The target was an HK97 gp10 family phage protein, with this sequence: MKKKIQYKSKYAAVSVSLDSDSIGGLGSMKEARKALVSEMAKEWAKSAKEVTSADNHIDTAAYINSLGFITHYLGPSGSAVGPIIHEWEEAENRTTLKTGSGVPYAIYLEGRYNIYARGLENGMDRMISSGMAAMKKVLRT

The starting design was a 69-residue minibinder: SAEERLELLAQMGQMMIPAFQGLFALLWKKSRSGKKKKVDHDRKMFAKAAKRVQEETEKMMKEELEKEE

The two are predicted to dock like this:
């Protein structure tokens, strides 16, 4: 009997991590880290959706509508939302958000079209400016 | 205090730079031109990100100082 080839499903995901060990762990710093990470990830996801749309990879819309947060793009065959990766890890001195689309073919799309990578490159300025603005807003409280 | 807020803004900039290093290293896995072209691209993008973070940090610190007047 042949040994069955087992695949571990690999979804394409990015992890946005902030570490504050060199700064110290203030309570308001935890909230500020979360706001910064959340906003960076949101701006990345917007940019990745823009890349997806510009390349016209919205056939079923399941992929684009699941990139980080729900949207309602309409594809040629209707509209769907695939699984969403949105996993937080909060520690005293580190905040991490793992995000992306959970559709099983997302890793293939990344390998062929570099959507996540292009989203990062195109969205970098907005990730920085919006992320810092969100964090600054929290620190005022 | 304004002094504490300025220190936190500076620390925000220092936190974001390593985050971009990790992001670029993870996302540019595929390279048809081999490792060297990927390394050069990652280095250019990381340098750009670090510069933009520093510029935004300085802008926000300057704005915070202007509130004192």
């Amino acid at each position: 009997m042949k040994k069955k080839i087992q695949y571990k499903s690999k979804y394409a995901a990015v992890s946005v991590s902030l570490d504050s060990d060199s700064i110290g762990g203030l309570g308001s710093m935890k909230e500020a880290r979360k706001a910064l990470v959340s906003e960076m990830a949101k701006e990345w996801a917007k940019s990745a959706k823009e890349v997806t749309s510009a390349d016209n990879h919205i056939d079923t819309a399941a992929y684009i509508n699941s990139l980080g947060f729900i949207t309602h793009y309409l594809g040629p065959s209707g509209s769907a939302v695939g699984p969403i990766i949105h996993e937080w890890e909060e520690a005293e001195n580190r905040t991490t958000l793992k995000t992306g689309s959970g559709v099983p073919y997302a890793i293939y799309l990344e390998g062929r079209y570099n959507i996540y990578a292009r989203g990062l490159e195109n969205g970098m300025d907005r990730m920085i400016s919006s992320g810092m603005a969100a964090m600054k807003k929290v620190l005022r409280t | 205090s304004a002094e504490e807020r300025l220190e936190l803004l500076a620390q925000m900039g220092q936190m974001m730079i390593p985050a971009f290093q990790g992001l670029f290293a993870l996302l540019w896995k595929k390279s048809r031109s081999g490792k060297k072209k990927k390394v050069d691209h990652d280095r250019k993008m990381f340098a750009k990100a670090a510069k933009r973070v520093q510029e935004e940090t300085e802008k926000m610190m300057k704005e915070e100082l202007e509130k004192e007047e």

The site was a largely hydrophobic surface made of target helices (including L36, M40, Y116, L120, M124, I128, M132, M135 and L139), bordered by a strand from V14 to L18 and nearby loops. The binder's first helix lay along it, making contact through residues such as M12, M15, M16, F20, L23, F24 and L27. Its second helix ran beside target residues E121 to K136, with binder R52 forming a salt bridge to D125.

All structures and outcomes here were computed by a structure prediction model, and real binding may differ. Every mutation was made in the binder.

## Round 1: M12I/M45L/A49E/E56I

M12I/M45L/A49E/E56I was predicted to be severely damaging relative to the starting design. Binder M12 had rested against target M132, M135 and L139, while M45, A49 and E56 lined the target helix bearing E121, M124 and I128. The model could not place the variant reliably. A charge beside target M124 or a branched residue at binder position 12 may have fitted poorly, but their effects could not be separated.

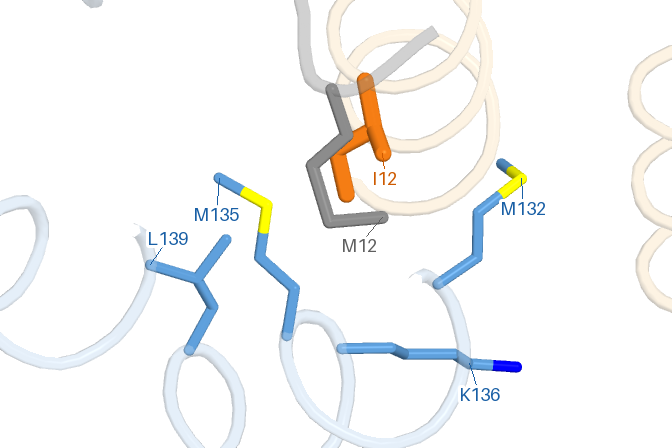
M12I near target M132, M135, K136 and L139, with the old side chain gray, the new one orange and target residues blue. The close-ups each come from a single predicted structure, whose polar contacts are dashed; the discussion ignores those that don't recur across predictions.

## Round 2: K30M

K30M made the binder more likely to bind, by the model. The lysine had only grazed target G111, whereas methionine settled against target A12 and I107. Replacing a charged tip with a flexible nonpolar one probably extended the hydrophobic interface at this end of the helix. This design became the running best.

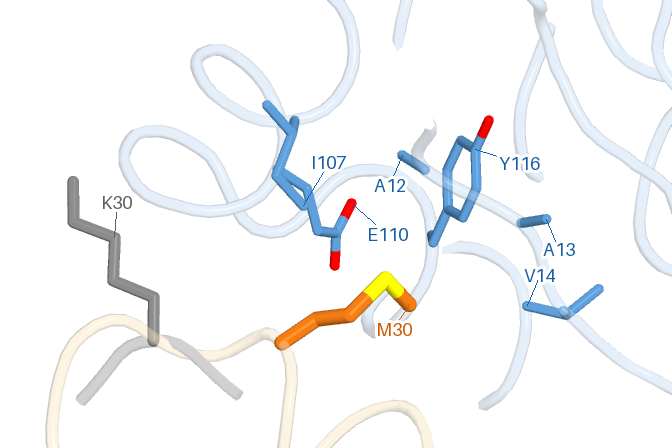
K30M near target A12, V14 and I107, with the old binder laid onto the new pose.

## Round 3: M16H/L23K/R32K/T57I

M16H/L23K/R32K/T57I was predicted to be highly deleterious. Binder M16 had sat among target L36, M40, I128 and M132, and L23 against V14 and L120; the other two positions had little or no contact. No dependable pose emerged. Putting polar side chains into two greasy sites was the likeliest cause, since burying them costs favorable interactions with water.

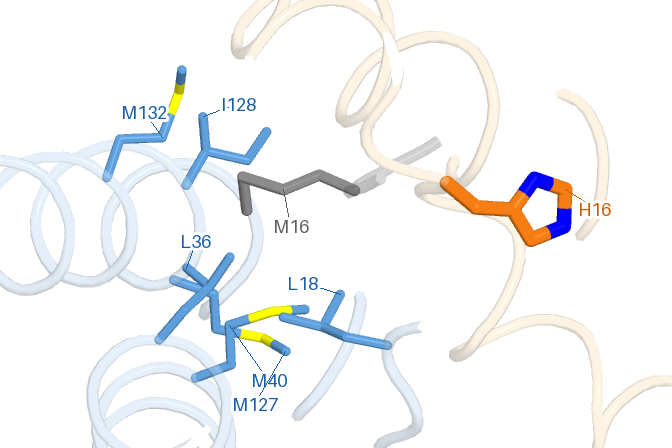
M16H near target L36, M40, I128 and M132, with the variant laid onto the earlier design's pose.

## Round 4: Q11M/A19R/L23V/F24R

With Q11M/A19R/L23V/F24R, the binder was far less likely to bind, by the model. Binder Q11 had touched target I23, A19 had brushed S17, L18 and M40, and L23 and F24 had shared L120. The variant's placement was uncertain. Two arginines facing mostly nonpolar surface were plausible culprits, though the shorter valine could also have contributed.

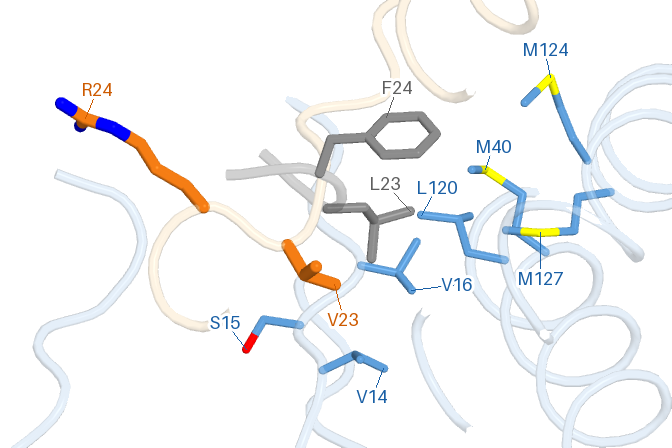
L23V and F24R near target V14, L120 and M124, with the variant laid onto the earlier design's pose.

## Round 5: L27V

L27V was predicted to be neutral. Valine kept the leucine's contacts with target Y116, A117 and L120 but no longer reached V14. Meanwhile binder L23 picked up target V16, which may have compensated. The position seemed to accept a smaller hydrophobic residue, but the running best kept its leucine.

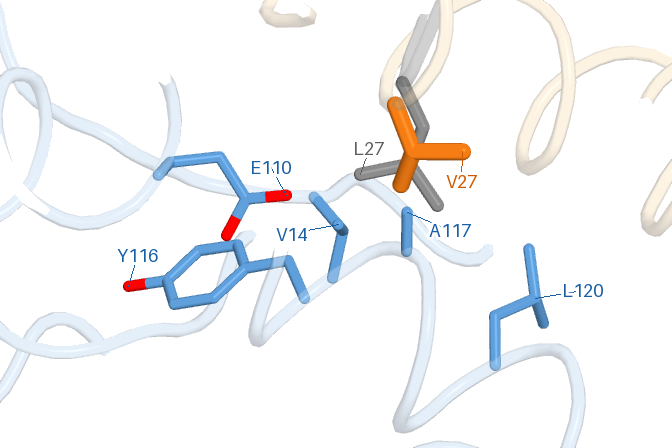
L27V near target V14, Y116, A117 and L120.

## Round 6: M12K

M12K on its own was predicted to be very damaging. In the running best, the methionine lay against target M132 and M135; with lysine, the model found no convincing arrangement. Lysine is similarly long and flexible, so the problem was probably its charge, brought onto a nonpolar patch close to target K136.

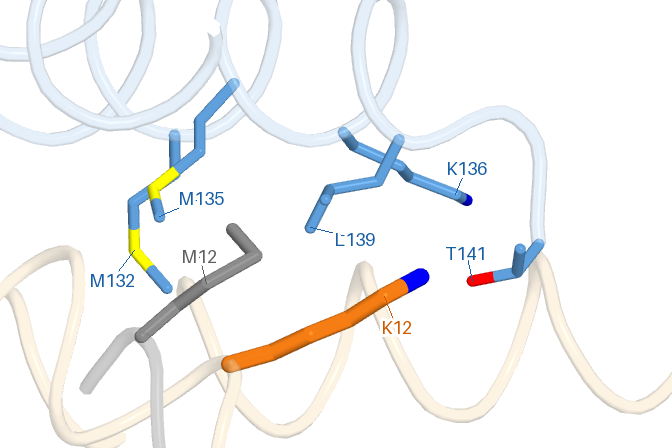
M12K near target M132, M135 and K136, with the variant laid onto the earlier design's pose.

## Round 7: L8M/M12F/L23M/F24E

The prediction for L8M/M12F/L23M/F24E was strongly deleterious. Three of the new side chains reached further: binder M8 added target L26, F12 exchanged M132 for a patch including M29, A32 and L36, and M23 added V16, W44 and M127. Binder E24, however, only skimmed target L120, where phenylalanine had covered L120 and M124. That loss of hydrophobic cover may have outweighed the added contacts.

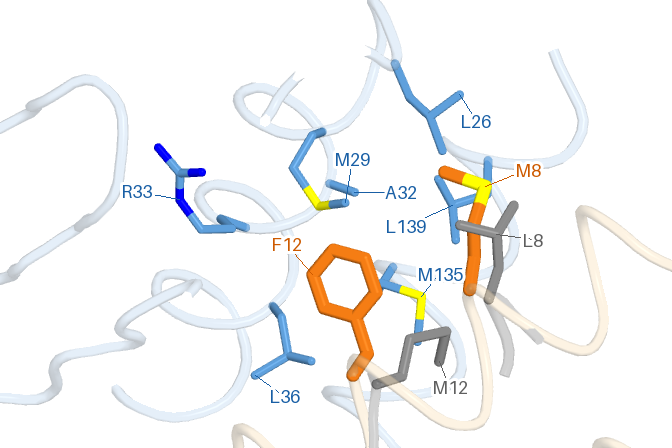
M12F and L8M near target L26, M29, L36, M135 and L139.

## Round 8: R32F

R32F left the binder less likely to bind, by the model. The arginine, in a binder loop, had no consistent partner, and phenylalanine reached target Y108 and G111. Yet binder M12, M15 and F24 lost contact with target M132, I23 and M124, respectively. The new contact at the rim may have drawn the first helix away from better ones.

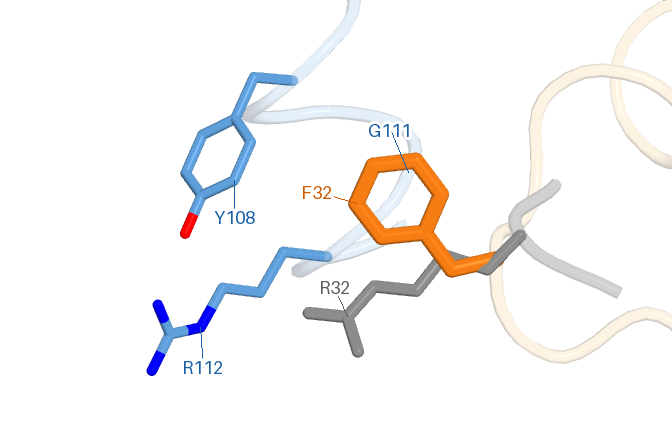
R32F near target Y108, G111 and R112.

## Round 9: F24K

F24K was predicted to be markedly deleterious. Phenylalanine had lain across target L120 and M124, while lysine made no lasting contact, and nearby binder L27 lost target A117. This single mutation suggested that position 24 needs a nonpolar side chain, consistent with the arginine and glutamate variants of rounds 4 and 7.

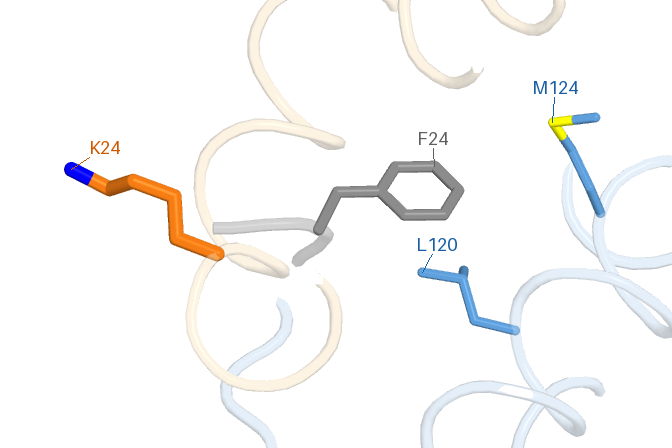
F24K near target L120 and M124.

## Round 10: A49I

By the model, A49I made binding much less likely. Isoleucine touched target M124 just as alanine had, but binder F20 and F24 both lost their contact with that methionine. The bulkier residue probably crowded the space where both binder helices met the target, so being hydrophobic was not enough here.

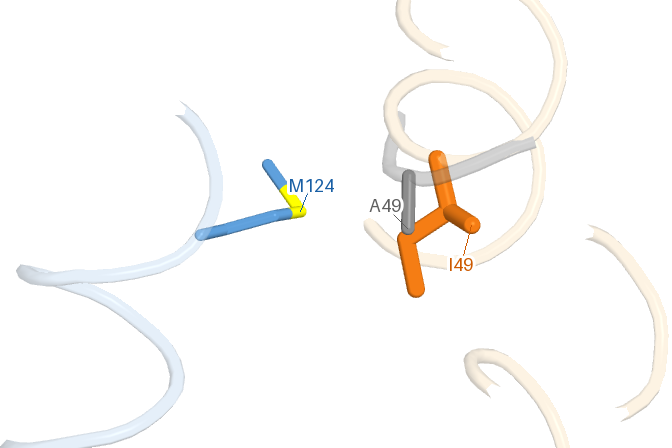
A49I beside target M124.

## Round 11: M16W

M16W was predicted to be severely damaging. Methionine had fitted between target L36, M40, I128 and M132, and the tryptophan variant could not be positioned with confidence. A large, rigid ring probably could not follow a pocket that suited a slender, flexible chain. Histidine in round 3 may have had a similar shape problem.

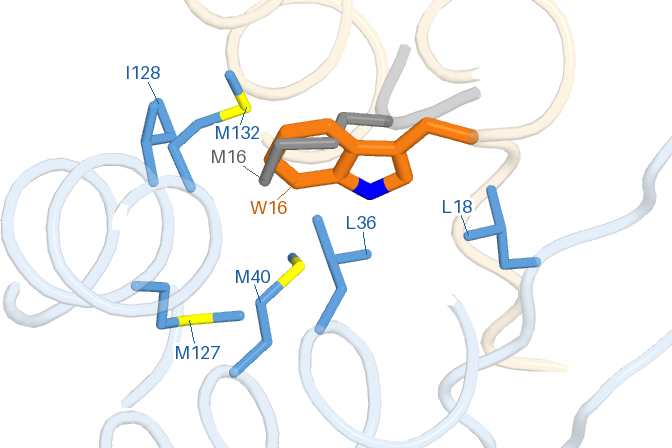
M16W near target L36, M40, I128 and M132, with the variant laid onto the earlier design's pose.

## Round 12: M12L/P18A/L26W/K29Y

M12L/P18A/L26W/K29Y was predicted to be deleterious. Binder L12 kept target M135 but traded M132 for M29, and tryptophan at binder position 26 lost the leucine's contact with target V14. Positions 18 and 29 stayed out of regular contact. Binder M15 also slipped from target I23 and M135, so a poorer seating of the first helix was a possible explanation.

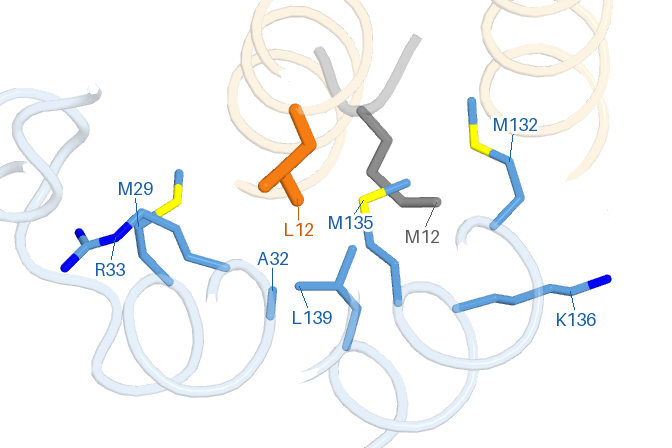
M12L near target M29, M132 and M135.

## Round 13: F20Y/L23R/M60L/E64L

F20Y/L23R/M60L/E64L made the binder far less likely to bind, by the model. Binder F20 had been surrounded by target M40, L120, M124, M127 and I128, with L23 alongside against V14 and L120. Binder M60 had touched target M132 and A133, and E64 was peripheral. No trustworthy pose remained. A hydroxyl and a charge in the hydrophobic center were the leading suspects, although neither was tested alone.

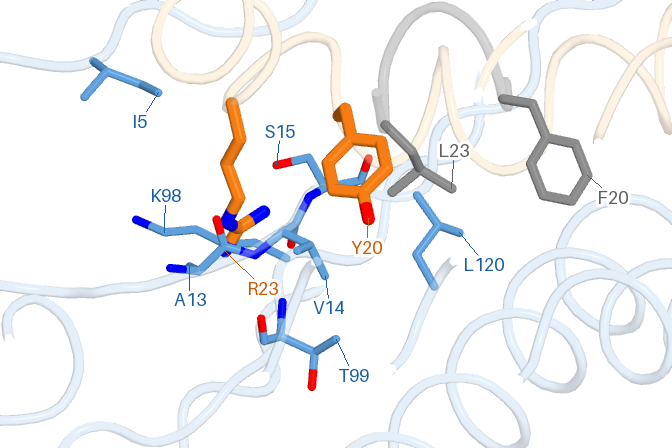
L23R and F20Y near target V14, S15 and L120, with the variant laid onto the earlier design's pose.

## Round 14: Q11M/A19V/G22S/L26S

Q11M/A19V/G22S/L26S was predicted to be advantageous. Binder M11 met target L26 in place of I23, and V19 nestled against L36 and M40, where alanine had made only glancing contacts. Binder S22, replacing a glycine with no steady partner, hydrogen-bonded to the backbone of target S15 and S17. Binder S26 kept the contact with target V14 and also bonded to the S15 backbone.

The edge of a strand offers backbone groups that small hydroxyl side chains can satisfy, which may explain why polar residues suited this stretch. No single mutation could be credited, and all four entered the running best.

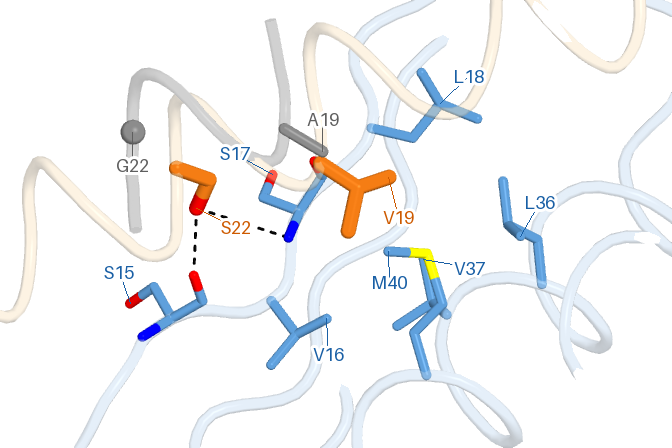
A19V and G22S near target S15, S17, L36 and M40.

## Round 15: V19L/S22T/V53M/E64Q

V19L/S22T/V53M/E64Q was predicted to be heavily damaging. Binder L19 added contacts with target V16, S17 and L18, while T22 still touched S17 but lacked the serine's backbone hydrogen bonds. Binder M53 stayed on target I128, and Q64 made only faint contacts. The extra bulk at positions 19 and 22 may have held the helix off the strand.

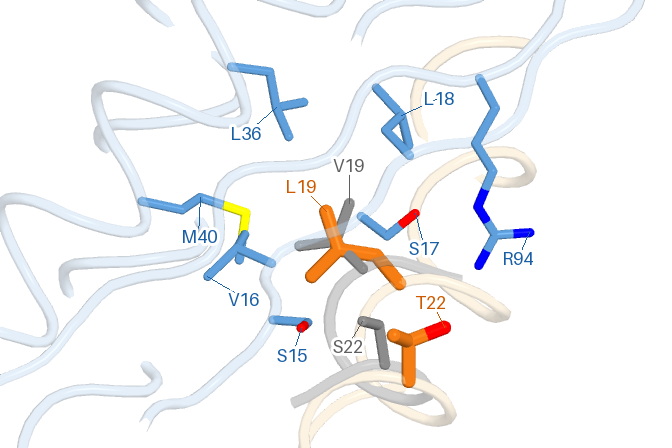
V19L and S22T near target S15, V16, S17 and L18.

## Round 16: Q14M/M15A/L23K/M45V

For Q14M/M15A/L23K/M45V, the predicted effect was highly deleterious. Binder M15 had spanned target L18, I23, L26, A32, R33 and M135, and L23 had covered V14, V16 and L120. Binder Q14 and M45 had smaller roles, at target I23 and E121. The model settled on no reliable complex. Alanine probably left a gap while lysine again put charge on nonpolar surface, and the running best stood.

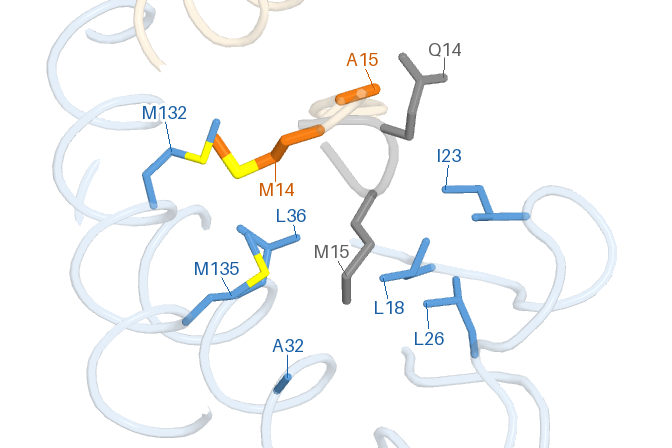
M15A and Q14M near target L18, I23, L26 and M135, with the variant laid onto the earlier design's pose.

## What this target wants

The best design overall came from round 14 and carried Q11M/A19V/G22S/L26S/K30M. It had a confidently modelled interface and was far more likely to bind than the starting design, by the model.

Its sequence was: SAEERLELLAMMGQMMIPVFQSLFASLWKMSRSGKKKKVDHDRKMFAKAAKRVQEETEKMMKEELEKEE

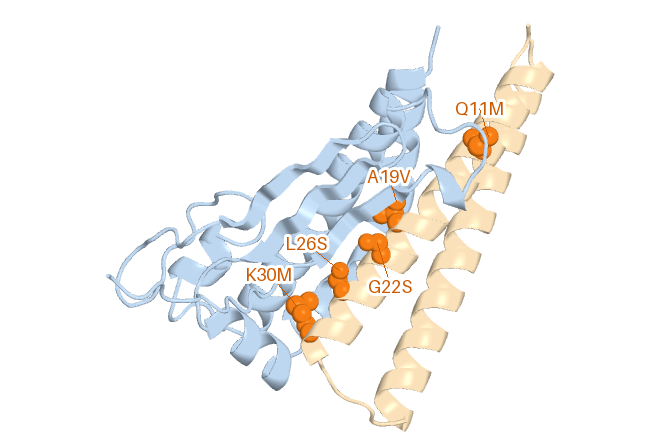
The whole final complex, with the target pale blue, the binder pale orange and side chains that differ from the start as orange spheres.

The predictions favored a continuous hydrophobic face on the binder's first helix: flexible methionines at 12, 15 and 16, phenylalanines at 20 and 24, leucine at 23, and leucine or valine at 27. Methionine at 30 extended that face toward target A12 and I107. As a group, methionine at 11, valine at 19 and serines at 22 and 26 were also favored, with the serines bonding to the target strand's backbone. On the second helix, alanine was preferred at 49, beside target M124, and R52 kept its salt bridge to target D125, though it was never varied.

The predictions argued against charge on the hydrophobic face, most directly at binder positions 12 and 24, and against extra bulk at 16 and 49 or phenylalanine at loop position 32. Evidence for positions 15, 19, 20, 22 and 23 came only from combined mutations and was less certain. Added contacts were no guarantee of improvement: the model favored side chains that fitted the available space while keeping the first helix well seated.